The target is an HK97 gp10 family phage protein from Alphaproteobacteria.

Target sequence: MLDGATKAAIAEVQPALLKAGNRMADTMRQLAEPSRDSGDLIDSITVTPGGQTTPPYSQPGGEHVVPENQVAITAGNSKVRYPHLVEYGTKKTRAHPFFWPAFRLERKKALASIKRAISKAVRKGAKNGA

Starting binder: EDVDDLSDDELREKSIKEINKIREREIKKLEKKIEKAEKKGDKEKAEKLKKRLERLKKIFEKTLSIFIKIYYGVLVFFREAKRASQ

Here is the predicted structure of the unmutated complex.
């Protein structure tokens, strides 16, 4: 009895999660610009859709498979293993946060977008029937 | 905003509330459309909308926990993002 309405609802949410993730990643890239050296840190900022694997050494959480009903936003890869050092600083270098502040700046818009996607998904399912 | 200081249980409760608000809002919208159709004497439209309302209720029965989990995960992530940025 898991029907097309349930599958359609889940499928509608992924694009909204990706859109919100991409917006947040763009904000991260903007916040990381003052720390630009080769551009490798900024290039390592990645949005990974559900069902796909995040880059090796990606932060937070390391390399992992993203659940189908989620997306992941990460910094770092095998070439760029230092995002946490930029974010939090070291004994010798000042912190330049770029990753976590992006989520705070975009939080309200992201939550609204996800709620709108949920509303749209259920309306679509009810209208079309299963 | 306020989710930054909430416990896991409080975030879960907030997520349940938010998803149920969506459910109640969508039900209310259809009920108003049904009422309008009945006032006009349009029995065919009213019956079509009543079937749509029943499908909507069934959709929420099947998807409520999934949407709550998605929304809760997002709230937890934003809480952790606030803590990490301080």
């Amino acid at each position: 009895m898991l029907d097309g309405a349930t599958k359609a609802a889940i499928a509608e949410v992924q694009p909204a999660l990706l859109k919100a993730g991409n917006r947040m990643a763009d904000t991260m890239r903007q916040l990381a610009e003052p720390s630009r050296d080769s551009g490798d840190l900024i290039d390592s900022i990645t949005v990974t859709p559900g069902g796909q694997t995040t880059p090796p050494y990606s932060q937070p959480g390391g390399e992992h498979v993203v659940p189908e009903n989620q997306v992941a936003i990460t910094a770092g890869n095998s070439k760029v293993r230092y995002p946490h050092l930029v974010e939090y600083g070291t004994k010798k270098t000042r912190a330049h946060p770029f990753f976590w502040p992006a989520f705070r700046l975009e939080r309200k818009k992201a939550l609204a977008s996800i709620k709108r996607a949920i509303s749209k998904a259920v309306r679509k399912g009810a209208k079309n029937g299963a | 905003e306020d989710v930054d200081d909430l416990s896991d249980d409080e975030l879960r409760e907030k997520s349940i509330k938010e998803i149920n608000k969506i459910r109640e809002r969508e039900i209310k919208k259809l009920e108003k459309k049904i009422e309008k159709a009945e006032k006009k004497g349009d029995k065919e439209k009213a019956e079509k909308l009543k079937k749509r309302l029943e499908r909507l209720k069934k959709i929420f029965e099947k998807t409520l926990s999934i949407f709550i989990k998605i929304y809760y995960g997002v709230l937890v992530f934003f809480r952790e993002a606030k803590r990490a940025s301080q």

Every structure and binding outcome here comes from computation, not experiment.

The first mutant is E26H, in the binder's first helix, where the glutamate forms a salt bridge with the target's R123. Predicted affinity stays about the same. The histidine hydrogen-bonds to target S119 and rests against V122 and R123, perhaps making up for the lost charge pair. The starting design remains the incumbent, the best so far and the base for the next mutant.

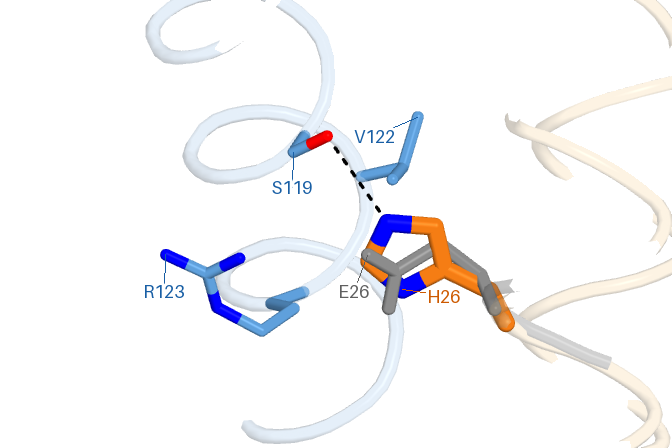
E26H beside target S119, V122 and R123, with the old side chain in gray, the new one in orange and target residues in blue. The close-ups each come from a single predicted structure, whose polar contacts are dashed; a bond that most other predictions lack is treated as absent in the text.

R55L+L75I moves to the second helix. Binder R55 touches target A126 and G129, hydrogen-bonding to the A126 backbone, while L75 leans on target L111. Computed binding hardly moves. The new leucine loses the hydrogen bond but adds target A130, and the isoleucine still meets L111, so the surfaces probably fit much as before. Neither swap is kept.

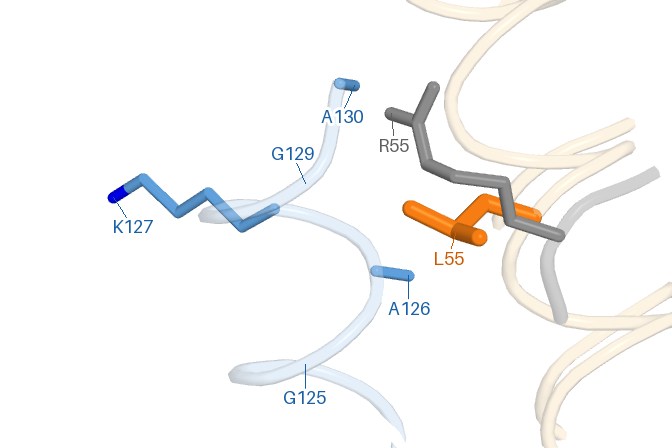
R55L near target A126, G129 and A130.

In R52Y+V74L, the outgoing arginine lies against target A126 and K127, and the valine against L111 and I114. This mutant is predicted to bind better and becomes the incumbent. Both positions keep those neighbors, while the tyrosine adds a hydrogen bond to the backbone of target R123 and the leucine reaches target L17. The longer leucine may fill a hydrophobic patch more completely, though this pair alone cannot assign the credit.

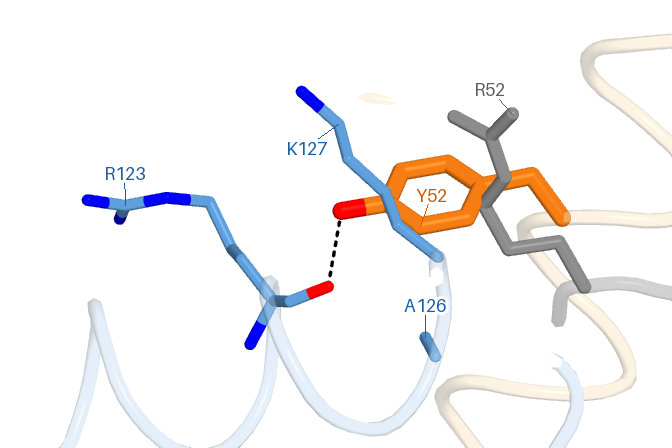
R52Y with target R123, A126 and K127.

Next comes T63Y+K82E. The threonine only grazes target A9 and V122, and the lysine has little contact with target R104. Predicted affinity holds level, so the incumbent stays. The tyrosine settles against target A5 and A9 and the glutamate against R104, but binder L56, F67 and I70 lose contacts. Gains and losses may cancel.

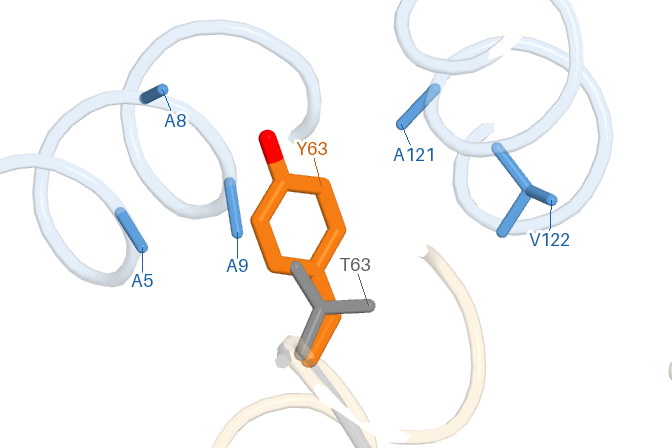
T63Y among target A5, A9 and V122.

I66E+F77Q puts polar side chains in place of an isoleucine that touches target I10 and a phenylalanine that rests on target W100 and F103. The pair is expected neither to help nor to hurt, and is set aside. The glutamate keeps I10 and hydrogen-bonds to target N69, while the glutamine leaves the aromatic rings. Either the new bond offsets that loss or the phenylalanine contributes little.

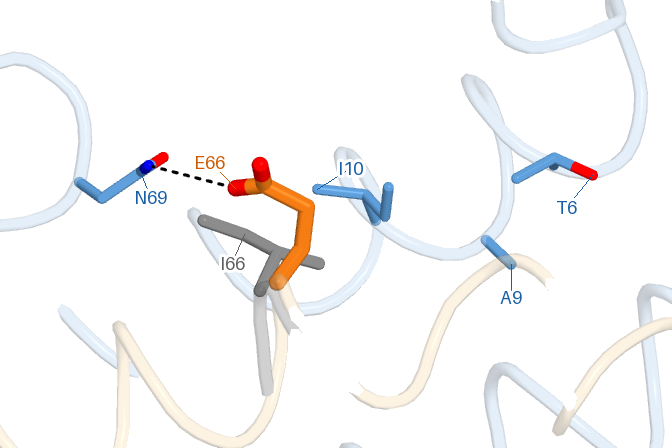
I66E alongside target T6, I10 and N69.

E1Y+I70Y changes the binder's first residue, which brushes target R107, and a second-helix isoleucine next to target N69. Computed binding goes down, and both swaps are dropped. Binder Y1 finds no lasting partner, whereas Y70 touches target V13, L17 and N69. The contacts do not explain the decline, although a tyrosine could be awkwardly bulky at 70, or the negative charge near R107 could be missed.

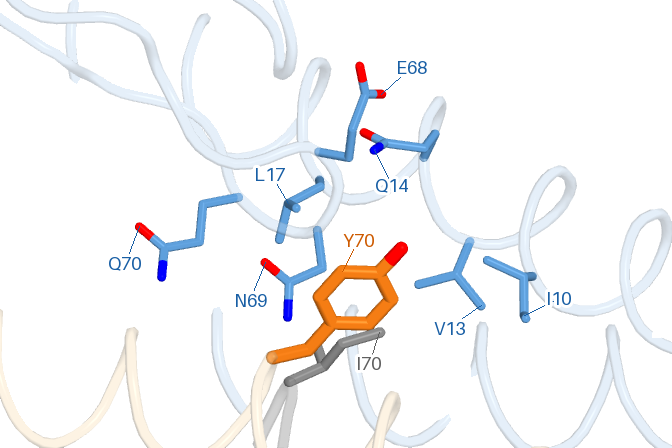
I70Y with target V13, L17 and N69.

Back on the first helix, I22H+E26Q replaces an isoleucine lying against target K115 and S119 and the glutamate paired with target R123. Predicted affinity falls. The histidine hydrogen-bonds to S119 and the K115 backbone, and the glutamine to R123, but the salt bridge is gone, as is binder Y52's bond to the target backbone. New hydrogen bonds must repay the cost of shedding water, and these may not. The incumbent stands.

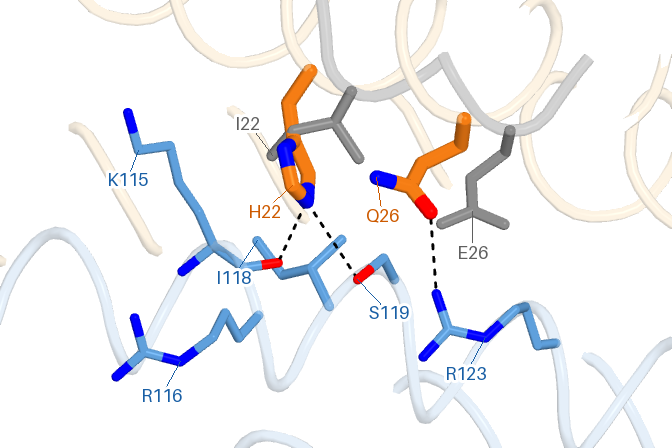
I22H+E26Q facing target K115, S119 and R123.

V3D+I59F alters a valine in the binder's opening loop, at the edge of contact with target R107, and a second-helix isoleucine touching target V122 and G125. Predicted affinity rises, making this the incumbent. The aspartate forms a salt bridge with R107, and the phenylalanine keeps the old neighbors while extending to target A5. A matched charge and a ring spanning two target helices are both plausible contributors, and their effects cannot be separated here.

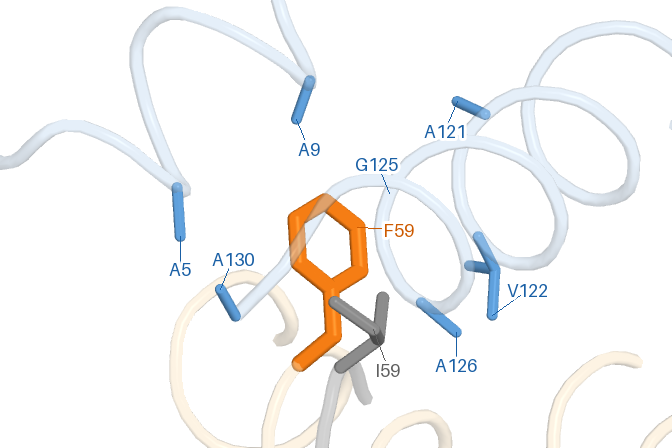
I59F amid target A5, V122 and G125.

In L56I+F78G, the original leucine contacts target V122 and A126, and the phenylalanine sits among target M24, F103, R107, A110 and L111. The mutant is predicted to bind far worse and is discarded. The isoleucine retains the leucine's partners and adds target R123, but the glycine scarcely reaches F103 and R107. An emptied hydrophobic pocket is the likelier cause, and glycine may also loosen the helix.

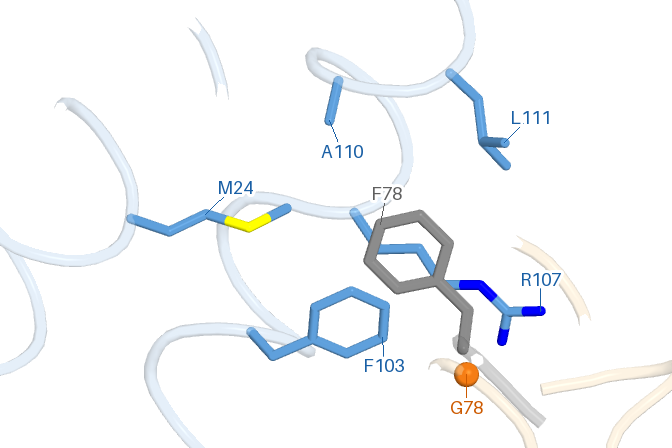
F78G with target M24, F103, R107, A110 and L111.

F60Y+F77V swaps two other phenylalanines, the first against target V122 and the second against W100 and F103. Computed binding is essentially unchanged, and so the incumbent stays. The tyrosine still meets V122. The valine keeps only F103, while binder E80 comes into contact with target W100, possibly covering for the missing ring.

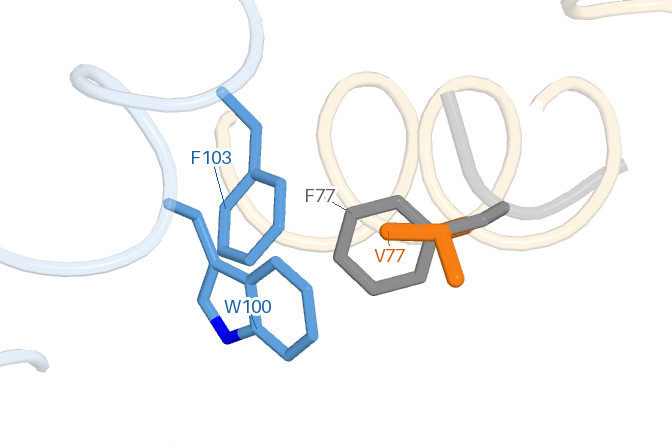
F77V next to target W100 and F103.

Y52K, on its own, replaces the tyrosine that touches target A126 and K127 and hydrogen-bonds to the R123 backbone. Predicted affinity is about the same, and the swap is not adopted. The lysine merely skims A126, which suggests that the tyrosine's contacts are dispensable and that V74L may have mattered more in their shared mutant.

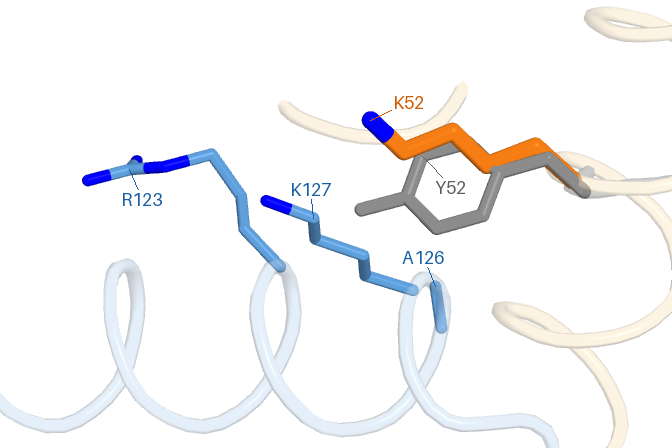
Y52K near target R123, A126 and K127.

I66T+F78A shrinks both an isoleucine touching target T6, I10 and N69 and the phenylalanine in the pocket around target M24, F103 and L111. The combination is expected to hurt and is left behind. The threonine holds on to T6 and I10, the alanine keeps only F103, and binder D3 loses its salt bridge to target R107. Alanine suits a helix, so lost pocket filling looks a better explanation than backbone flexibility.

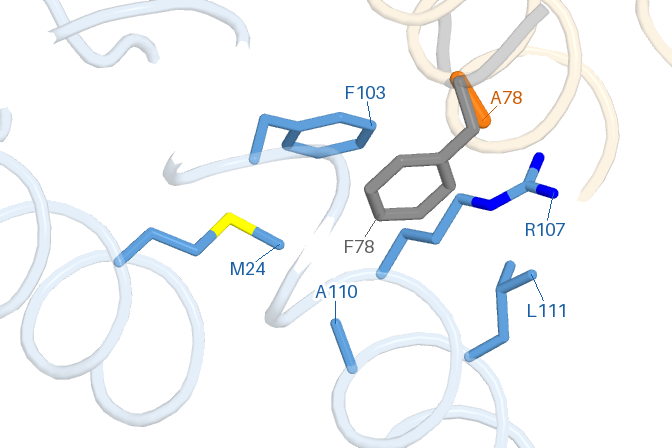
F78A among target M24, F103, R107, A110 and L111.

With Y52E, an acid takes over from the tyrosine beside target R123, A126 and K127. Computed binding stays level. The glutamate touches just A126 and makes no salt bridge with either basic neighbor, which may be why its charge brings no benefit. The incumbent keeps its tyrosine.

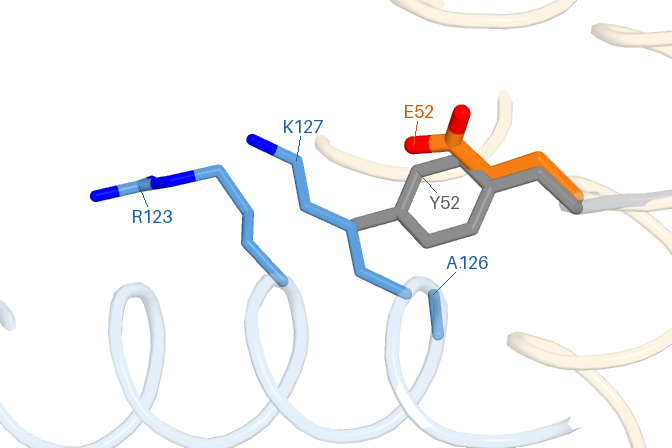
Y52E beside target R123, A126 and K127.

Y52Q tries a neutral amide in place of that same ring and its hydrogen bond to the target backbone. There is no real shift in predicted affinity, and no change of incumbent. The glutamine also rests on target A126 alone. With positive, negative and neutral replacements faring alike, this position appears permissive.

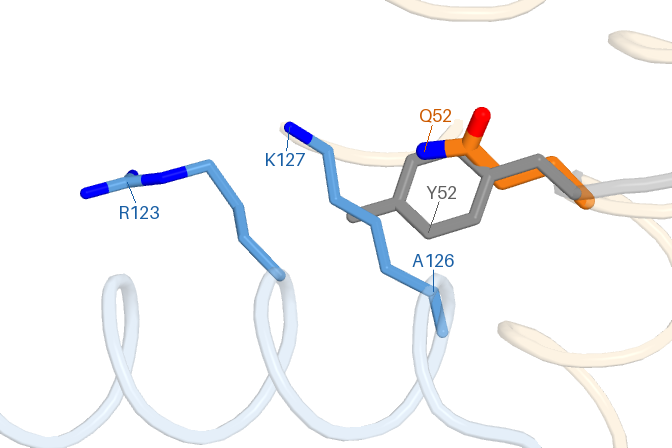
Y52Q alongside target R123, A126 and K127.

R55L+F78I revisits two positions. In the incumbent, the arginine touches target A126 and A130 and hydrogen-bonds to the G129 backbone, while the phenylalanine occupies the pocket beside target M24 and F103. Predicted affinity decreases, so neither swap stays. The leucine retains only A130, the isoleucine reaches only target R107 and L111, and binder D3 again loses its salt bridge, though binder E1 gains one with R107. Since R55L was tolerated in an earlier pair, suspicion falls on position 78, where being hydrophobic may not be enough without the ring's reach.

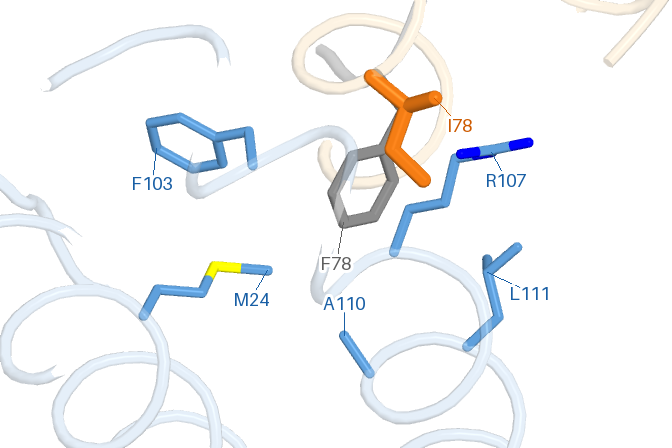
F78I amid target M24, F103, R107, A110 and L111.

F77I makes the same substitution one position earlier, where the ring lies against target W100 and F103. Computed binding goes up, and this mutant takes over as the incumbent. The isoleucine keeps both partners and binder E80 gains contact with W100, while binder L74, K82 and S85 lose contacts. The E80 contact also appeared with valine at 77, so the contacts alone do not explain the gain. Isoleucine may simply fit this aromatic surface better.

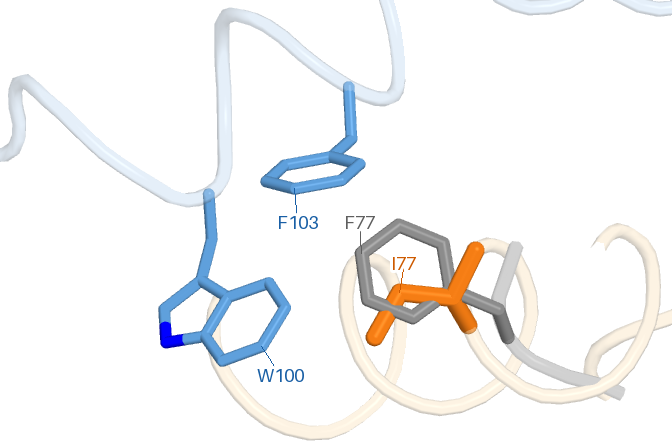
F77I against target W100 and F103.

E18D+S85A shortens a glutamate that forms a salt bridge with target K115 and removes a hydroxyl that hydrogen-bonds to target R104. The mutant is predicted to bind about as well as the incumbent, which stays. Both new side chains are nearly out of reach of those partners. The original polar links may be worth little, as is common where water competes for them.

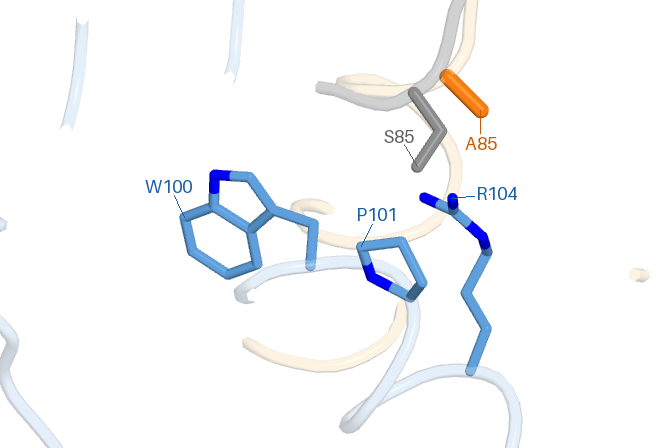
S85A near target W100, P101 and R104.

In E1Q+K69Q, the binder's E1 makes only glancing contact with target R107, as does its K69 with target N69. Predicted affinity is steady, and the swaps are not carried forward. Binder Q1 remains on the fringe, while Q69 gains a hydrogen bond to target N69 that seems to add little.

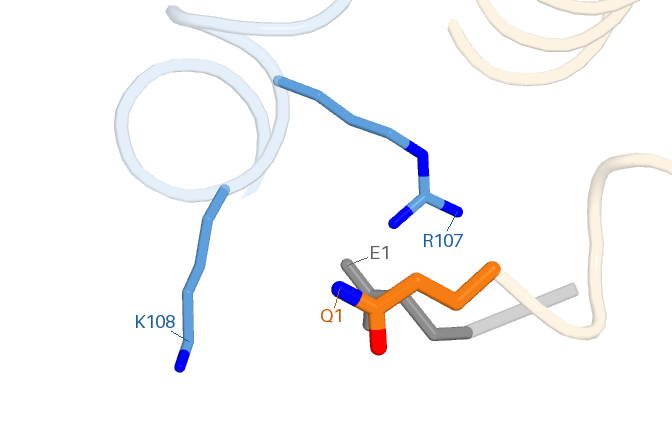
E1Q with target R107 and K108.

I22L moves the branch point of a side chain lying along target K115, I118 and S119. Computed binding shows no appreciable change, leaving the incumbent in place. The leucine gives up S119 but keeps K115 and I118, probably providing similar hydrophobic cover.

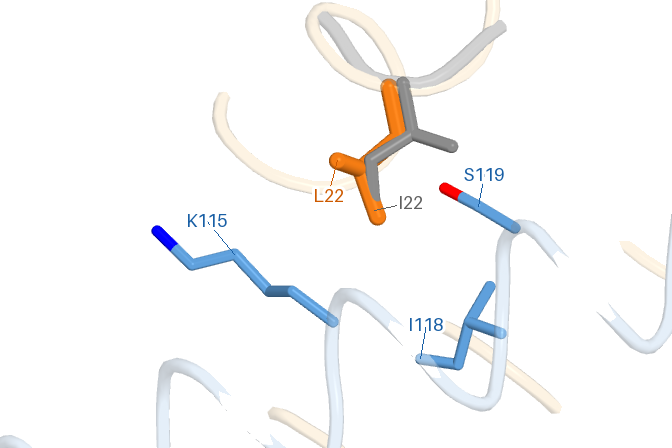
I22L facing target K115, I118 and S119.

The best design overall carries V3D+R52Y+I59F+V74L+F77I. It is predicted to bind far better than the start, and its interface is modelled with confidence.

Final binder: EDDDDLSDDELREKSIKEINKIREREIKKLEKKIEKAEKKGDKEKAEKLKKYLERLKKFFEKTLSIFIKIYYGLLVIFREAKRASQ

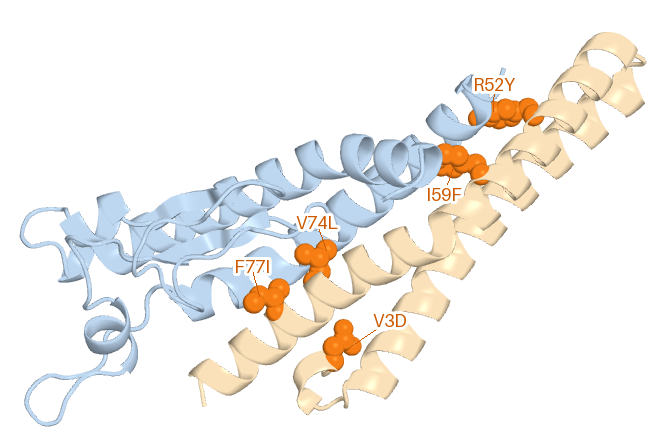
The whole final complex, with the target in pale blue, the binder in pale orange and side chains that differ from the start as orange spheres.

Against this target, the predictions favor a long hydrophobic face on the binder's second helix. Its apparent anchor is F78, in the pocket formed by target M24, F103, R107, A110 and L111. Every mutant with a smaller residue there is predicted to bind worse, although each carries a second swap. Next door, isoleucine at 77 against target W100 and F103 is the only gain traced to a single swap. Leucine at 74, near target L111 and I114, and phenylalanine at 59, between target A5 and V122, each belong to a favored pair. Binder F67 and Y71 also line this face but are untested.

Around that core, the predictions favor acids at binder positions 3 and 26, facing target R107 and R123, and an aliphatic residue at 22, though histidine also serves at 26. Position 52 accepts varied side chains, and the polar links from 18 and 85 appear optional. The changes to avoid are shrinking F78 and making the paired swaps I22H+E26Q or E1Y+I70Y. Both pairs add hydrogen bonds or contacts and still lower predicted affinity, so a new interaction is not in itself a reason to keep a swap.